Recognition of a bacterial transcriptional regulator by a minibinder

The target is a protein from Alphaproteobacteria annotated as a transcriptional regulator, possibly a single domain of it. Its site is built largely from strands and loops, where aromatic side chains lie among acidic ones.

Target sequence: MKPIIARWQTSSGDGIEHLVLRHEGQDIVAEGVVLGDGGQPAAVWYRVLCDSDWRVRDLRIARVGADRAVELQGDGLGRWRDDTGAAMPAYDGAIDVDFAATPFTNTLPIRRLDLRPGQSAEIAAVYVNFPDLTVSREPQRYTRLGALHYRFESLDGDFTRDIEVDEHGLVVSYPGLFQRIL

Starting minibinder, 91 residues: SRLADYYGRNFHVIVRDASGRIYRFRIRVPLKGVRALRSPDDVYDAADKRVIKAIVNAVADGILPIRLNEPQTVRLPGFDGPLIVTFELED

Computed backbone of the complex, before any changes:
């Protein structure tokens, strides 16, 4: 299968992302480079490895020019470990990752949950902030509003957006925040 | 100031509604939206949650700019009168 290439621009126009989404055997691999915008210019590289069910198995995020990195491994069943193999019980029950620098990670629960129109699901995500890369567990809800439309809710964060995706579940429009440009 | 000028920053938010009730909460501005910040010690009733959600999404929509230490009057859907909103940088 050919790799999928996507690019997003922030609504401000200063930030940009390049994503490559591809298969490696049965695994799904996403690699992205994000040039952040605003008063805190930062660049990050990320890699998300999923199994064939879109369950995250490996997460790597690194800041360009800094020693800060996130390295987490998931068993696909809600158990997480750091790069030394130590258990990370703070993230228990989370299947998906939500990285604040990119709309790509919204694809993870959209593809994994396979919601029917009108259906909702509550999940927990491993939430990674940008640019400091702090990590927490965030309860979220996804609602399928239509064939290519979903409502995202951060339940503890009180944030909601109705997002548009393509046929691969990649974001086309994240209103006010990101726009697909490739 | 653009929302992008505040990415990665936390704020204390103070809101006064038309009845004089005061609401206090915290927000963070990540690239992907705005988030209310919660701690285990926070006790929010239904009115608190409605205000918090309205403010978080008004900031993310660009309807309510962040102006530090400057009370701003805003009218939002679902409220009978104006809200007076102040943002204070957490550090």
């Amino acid at each position: 299968m050919k790799p999928i290439i996507a690019r997003w621009q922030t609504s401000s126009g200063d930030g940009i992302e390049h994503l490559v989404l591809r298969h490696e055997g049965q695994d799904i691999v996403a690699e992205g480079v994000v040039l952040g915008d605003g008063g805190q210019p930062a660049a990050v590289w990320y890699r998300v490895l999923c199994d064939s069910d879109w369950r995250v198995r490996d997460l790597r995020i690194a800041r360009v020019g800094a020693d800060r990195a996130v390295e987490l491994q998931g068993d696909g069943l809600g158990r997480w470990r750091d790069d030394t193999g130590a258990a990370m019980p703070a993230y228990d029950g989370a299947i998906d990752v939500d990285f604040a620098a990119t709309p790509f990670t919204n694809t993870l629960p959209i593809r994994r949950l396979d919601l029917r129109p009108g259906q909702s699901a509550e999940i927990a995500a491993v939430y990674v902030n940008f640019p400091d890369l702090t990590v927490s567990r965030e309860p979220q809800r996804y609602t399928r509003l239509g064939a290519l439309h979903y409502r995202f809710e951060s339940l503890d964060g009180d944030f909601t957006r109705d997002i548009e995706v393509d046929e691969h579940g990649l974001v086309v429009s994240y209103p006010g925040l990101f726009q697909r440009i490739l | 100031s653009r929302l992008a000028d505040y990415y990665g920053r936390n704020f204390h938010v103070i809101v006064r509604d038309a009845s004089g009730r005061i609401y206090r909460f915290r927000i963070r501005v990540p690239l992907k939206g705005v988030r209310a910040l919660r701690s285990p010690d926070d006790v929010y009733d239904a009115a608190d949650k409605r205000v918090i959600k309205a403010i978080v999404n008004a900031v993310a929509d660009g309807i309510l700019p962040i102006r530090l230490n400057e009370p701003q009057t805003v009218r939002l859907p679902g409220f009978d009168g104006p809200l007076i909103v102040t943002f204070e940088l957490e550090d």

All structures and binding outcomes here are computational predictions, and none has been measured. Each round mutates the incumbent, the best design so far.

Round 1, Y7N+R35W+A60I, gives a large predicted loss. The binder's R35 forms salt bridges with target D98 and E138, which tryptophan cannot replace. Asparagine also shortens the side chain resting on target D37, and isoleucine adds bulk beside target F159. No reliable pose emerges, and any of these changes could be responsible.

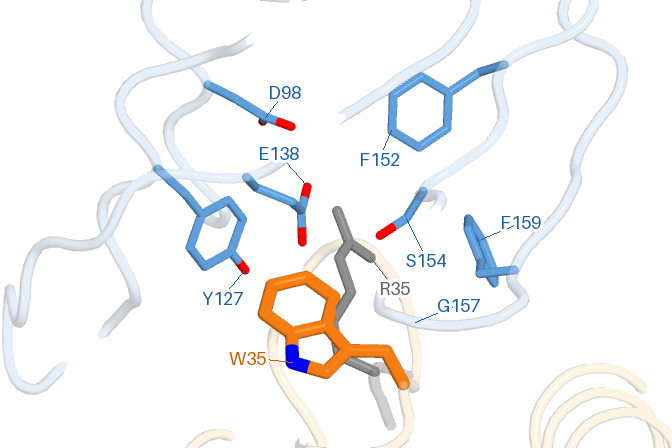
R35W near target D98, Y127, E138 and F159, with the old side chain gray, the new one orange and target residues blue. Only one of the repeated predictions is pictured each time, with dashes for its possible hydrogen bonds; some don't hold up in repeat predictions, and the text doesn't count them.

In round 2, P30G+F87L is far inferior by the score and has no dependable pose. The binder's loop residue P30 only grazes target A100 and Y127, and its strand residue F87 makes no lasting contact, so the contacts do not explain the loss.

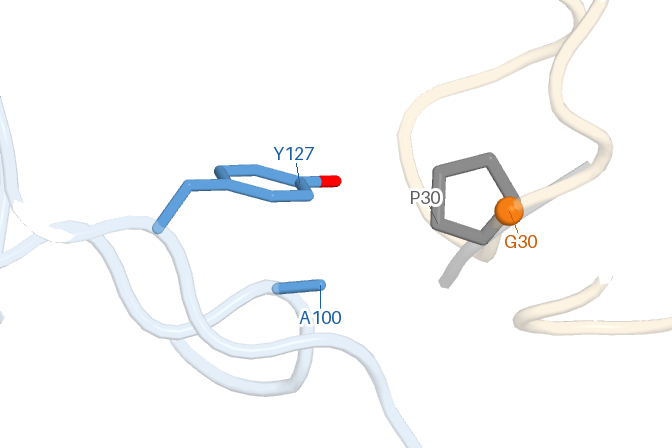
P30G beside target A100 and Y127.

With R2H+R28F+K32T in round 3, the modelled interaction gets much weaker and its geometry uncertain. Binder R2 and R28 pair with target D14 and D132, while K32 pairs with target D98 and hydrogen bonds to the backbone of F99 and T102. Stripping positive charge from a binder facing this acidic surface is a plausible cause.

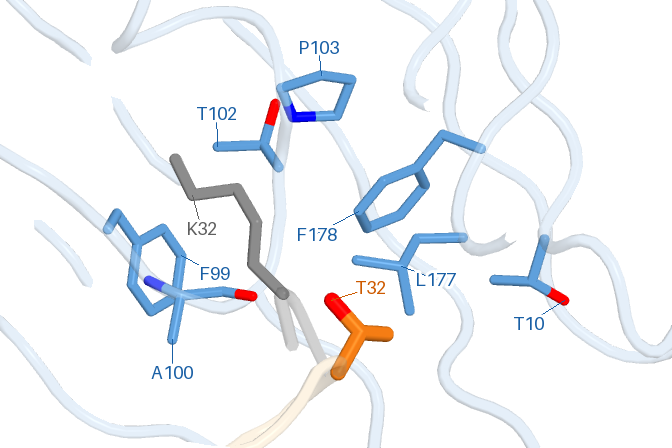
K32T near target F99, T102 and F178, with the variant overlaid on the earlier pose.

Round 4, A60Q+D61Q, is expected to reduce affinity sharply, and yields no trustworthy pose. On the binder's helix, A60 sits against target F159 and D61 forms a salt bridge with target R161. Glutamine may crowd the first site, and it removes the complementary charge at the second.

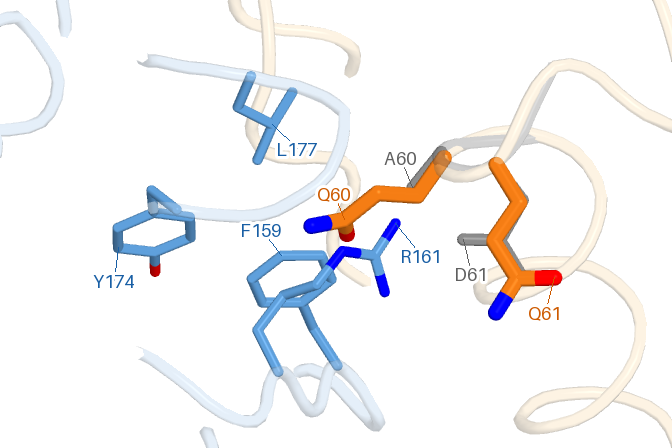
A60Q+D61Q near target F159 and R161, with the variant overlaid on the earlier pose.

Round 5 introduces N10H+L31Y, a predicted gain. In the binder's loop, L31 touches target A101, F130 and F178. Tyrosine keeps these partners, extends to T10, G36, D37 and A100, and hydrogen bonds to the D37 backbone. Binder R28 loses its salt bridge and K32 some hydrogen bonds. Binder position 10 stays off the interface, so fuller packing by the ring is the likelier explanation, though it is not isolated. Both mutations enter the incumbent.

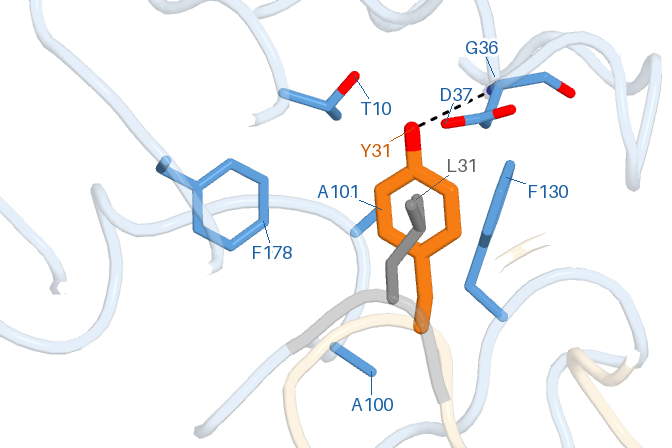
L31Y among target T10, G36, D37, A101, F130 and F178.

K32L+A60N, in round 6, is inferior by the score. Leucine still lies against target F178 and reaches T10, D37 and L177, but it forfeits the lysine's D98 salt bridge and backbone hydrogen bonds. Binder N60 keeps target F159 but loses the hydrogen bond to R161, and binder K53 and V56 lose their packing. Hydrophobic contact seems a poor substitute for these polar links.

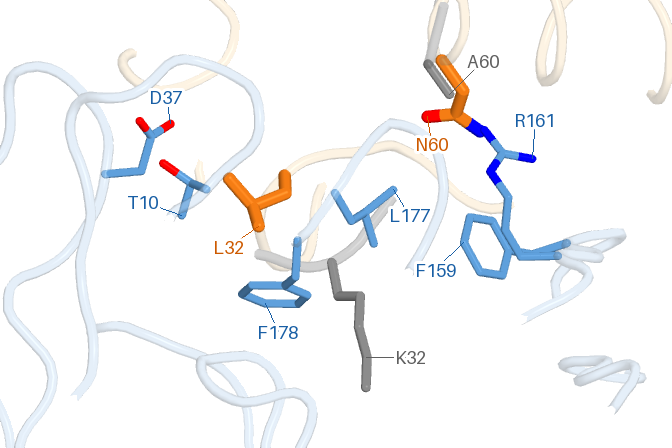
K32L+A60N near target D37, F159, R161 and F178, with the old binder overlaid on the new pose.

Round 7 brings R2I+K32R and a large predicted loss. Binder R32 preserves the lysine's contacts and adds target L177, whereas I2 gives up salt bridges with target D14 and D37. Binder Y31 also leaves target T10. The missing charge may be the cause, or the bulkier arginine may fit less well than its contacts suggest.

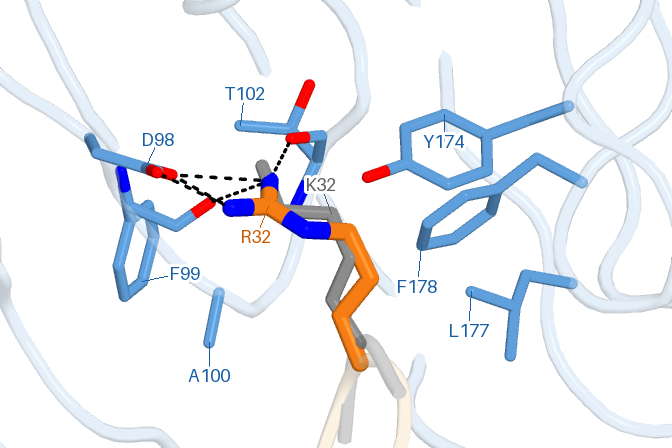
K32R among target D98, F99, T102, Y174 and F178.

In round 8, L37K+R50A+T86V makes the modelled interaction much weaker, with no reliable pose. These binder positions, in a loop, the helix and a strand respectively, have no persistent target contact, so the interface offers no explanation.

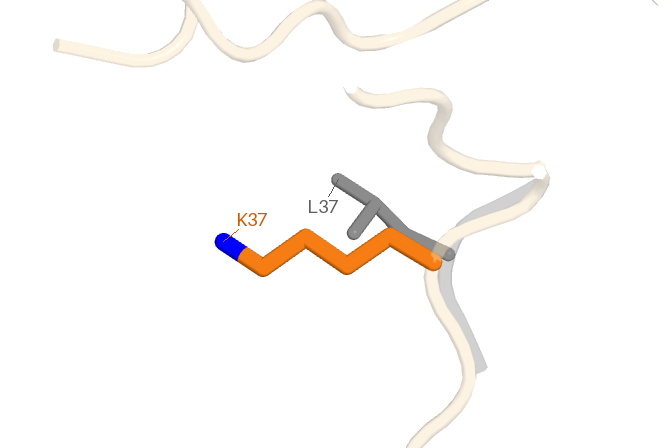
L37K, with no target residue close enough to draw.

Round 9, P30G+D48E+V59A, is superior by the score. Glycine removes the binder proline's faint contact with target Y127 and N129, and the helix positions 48 and 59 remain off the interface. Binder K32 regains a hydrogen bond to target T105, and R35 now packs against and hydrogen bonds to target Y127, while Y31 releases target D37 and A100. The loop may have settled differently, but P30G also appears in the round 2 loss and cannot take the credit alone. All three mutations are carried forward.

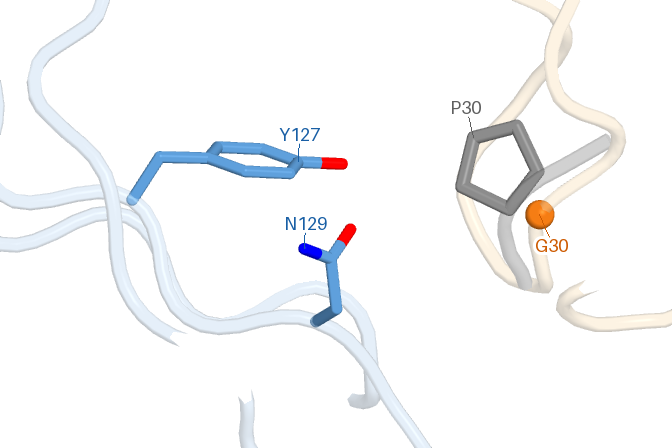
P30G beside target Y127 and N129.

F11L+I84T, in round 10, is expected to reduce affinity. Neither binder strand position contacts the target steadily, yet binder R35 loses its hydrogen bond to target Y127 and its packing on E138, while picking up S154. Smaller side chains may support the binder's fold less well.

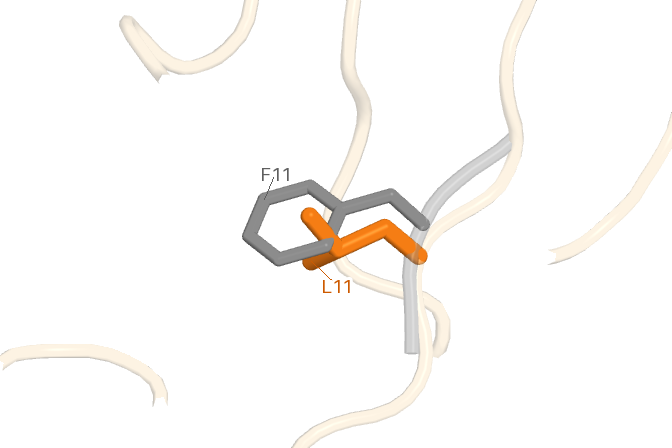
F11L, with no target residue near enough to show.

Round 11, I14T+L37K+R50A, leaves the score about level, and the incumbent stays. All three binder positions lie off the interface, and contacts elsewhere shift only modestly. Tolerance of L37K and R50A here casts suspicion on T86V in round 8, although the background has since changed.

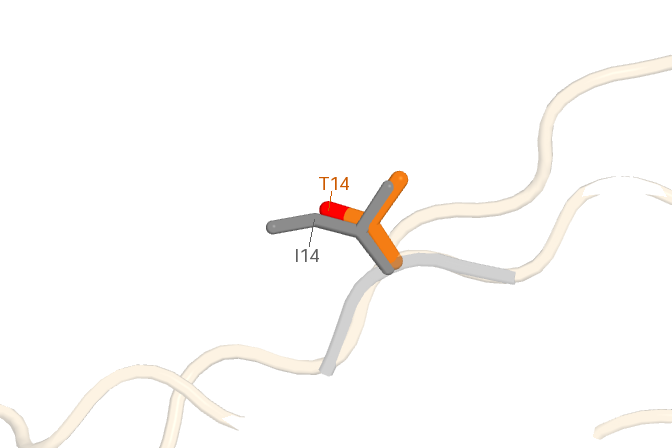
I14T, with no target residue in drawing range.

N69D+F87L produces essentially no predicted change in round 12 and is not retained. Neither binder residue engages the target, though binder R35 loses its hydrogen bond to target Y127. Each mutation of round 2 has now been tolerated in another setting, which suggests that context matters.

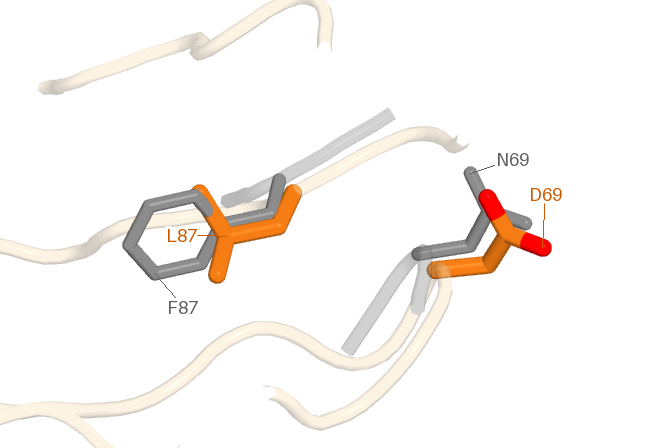
N69D+F87L, with no target residue close enough to draw.

Round 13, I22V+Y31F+G33T, is far inferior by the score and gives no dependable pose. Phenylalanine removes the hydroxyl from the binder ring lying against target F130 and F178. Threonine adds a branched side chain where the binder's glycine skims target F159 and L177, and may crowd the loop. Binder position 22 is off the interface, and the individual effects cannot be separated.

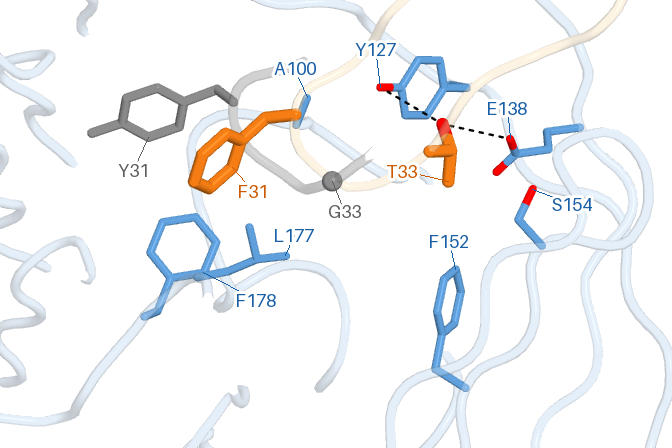
Y31F+G33T near target A100, Y127, L177 and F178.

For R28L+A60L+D61N in round 14, the prediction is a large loss with an unresolved pose. Leucine cannot reproduce binder R28's hydrogen bond to target N129, and asparagine cannot form D61's salt bridge with target R161. As in earlier losing rounds, binder position 60 also grows beside target F159.

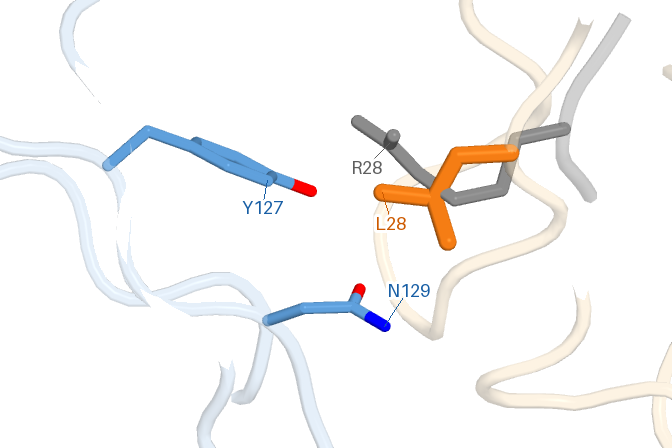
R28L beside target Y127 and N129.

The modelled interaction gets much weaker with Y31L+V34Q in round 15, and no credible pose remains. Reverting to leucine removes the binder ring that reaches target T10 and G36. The starting design docks with leucine there, however, so the longer, polar binder Q34, near target G157 and F159, may also contribute.

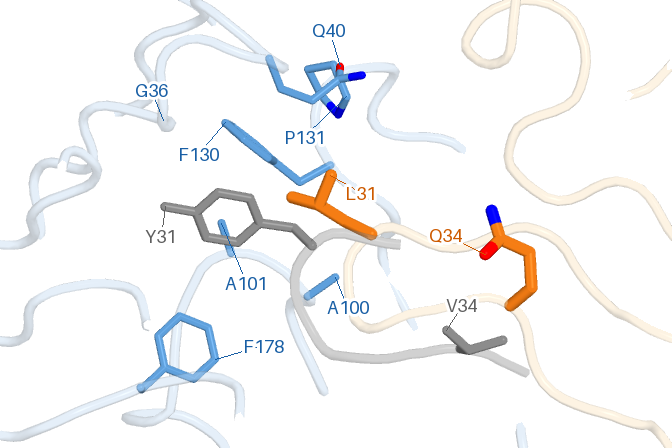
Y31L+V34Q near target G36, A101, F130 and F178.

Round 16, A36T+K53H+N57D, is expected to reduce affinity greatly, and its pose is uncertain. Binder A36 makes a backbone hydrogen bond with target G157, which a branched side chain could disturb, and K53 rests on target D158. The amide of binder N57 hydrogen bonds to the backbone of target D158 and T160. Aspartate cannot donate such bonds and brings negative charge close to D158.

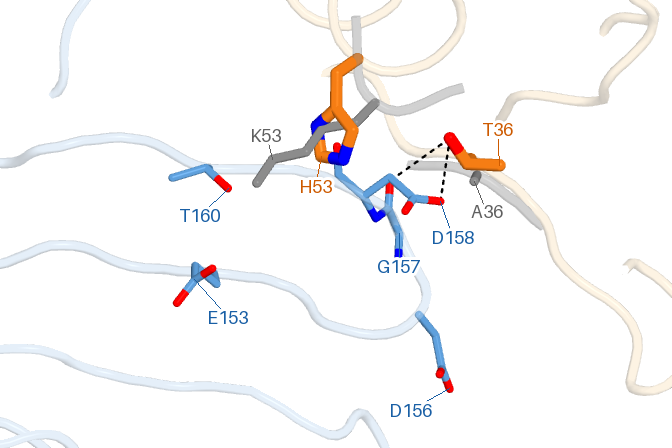
A36T+K53H near target D156, G157, D158 and T160.

In round 17, A4M+N57D gives a large predicted loss, again without a reliable pose. Methionine adds bulk where binder A4 just brushes target D37 and G39. The recurrence of N57D strengthens the inference that the amide matters, though it is never changed alone.

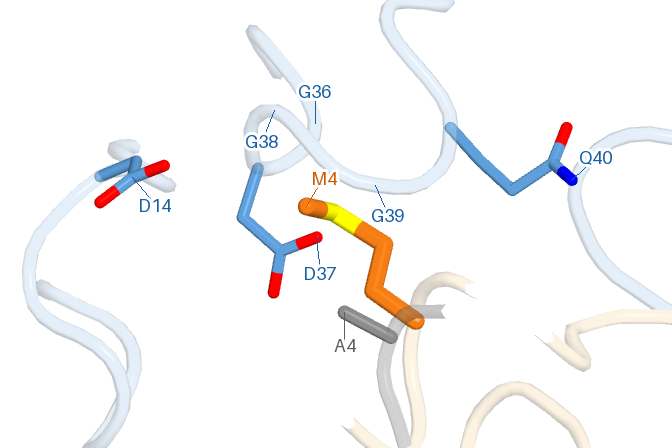
A4M near target D37, G39 and Q40, with the variant overlaid on the earlier pose.

The best design is the round 9 incumbent, carrying N10H+P30G+L31Y+D48E+V59A. It is far superior to the start by the score, and its interface is predicted with confidence.

Final sequence: SRLADYYGRHFHVIVRDASGRIYRFRIRVGYKGVRALRSPDDVYDAAEKRVIKAIVNAAADGILPIRLNEPQTVRLPGFDGPLIVTFELED

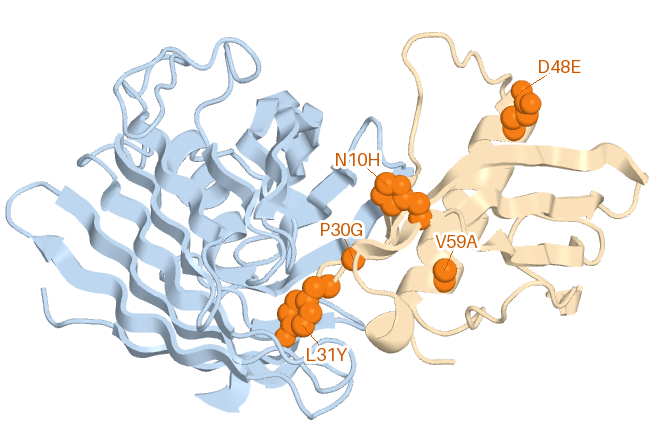
The final complex, with the target pale blue, the binder pale orange and side chains that differ from the start as orange spheres.

The predictions favor a binder loop and strand that combine aromatic packing with positive charge: tyrosine at 31 against target F130 and F178, lysine at 32 for target D98 and the T102 backbone, and arginine at 35 for target Y127 and E138. Binder Y7 and R28 add hydrogen bonds to target D37 and N129, and a small residue at 36 pairs with the target's backbone at G157. On the binder's helix, the favored arrangement has I52 and K53 against target D158, V56 and A60 against F159, an amide at 57 for the target's backbone, and an acid at 61 for R161.

The changes to avoid, judging from mutations made in combination, are replacing these charged or hydrogen bonding side chains, enlarging binder positions 33, 36 or 60, and assuming that residues away from the interface can be changed freely.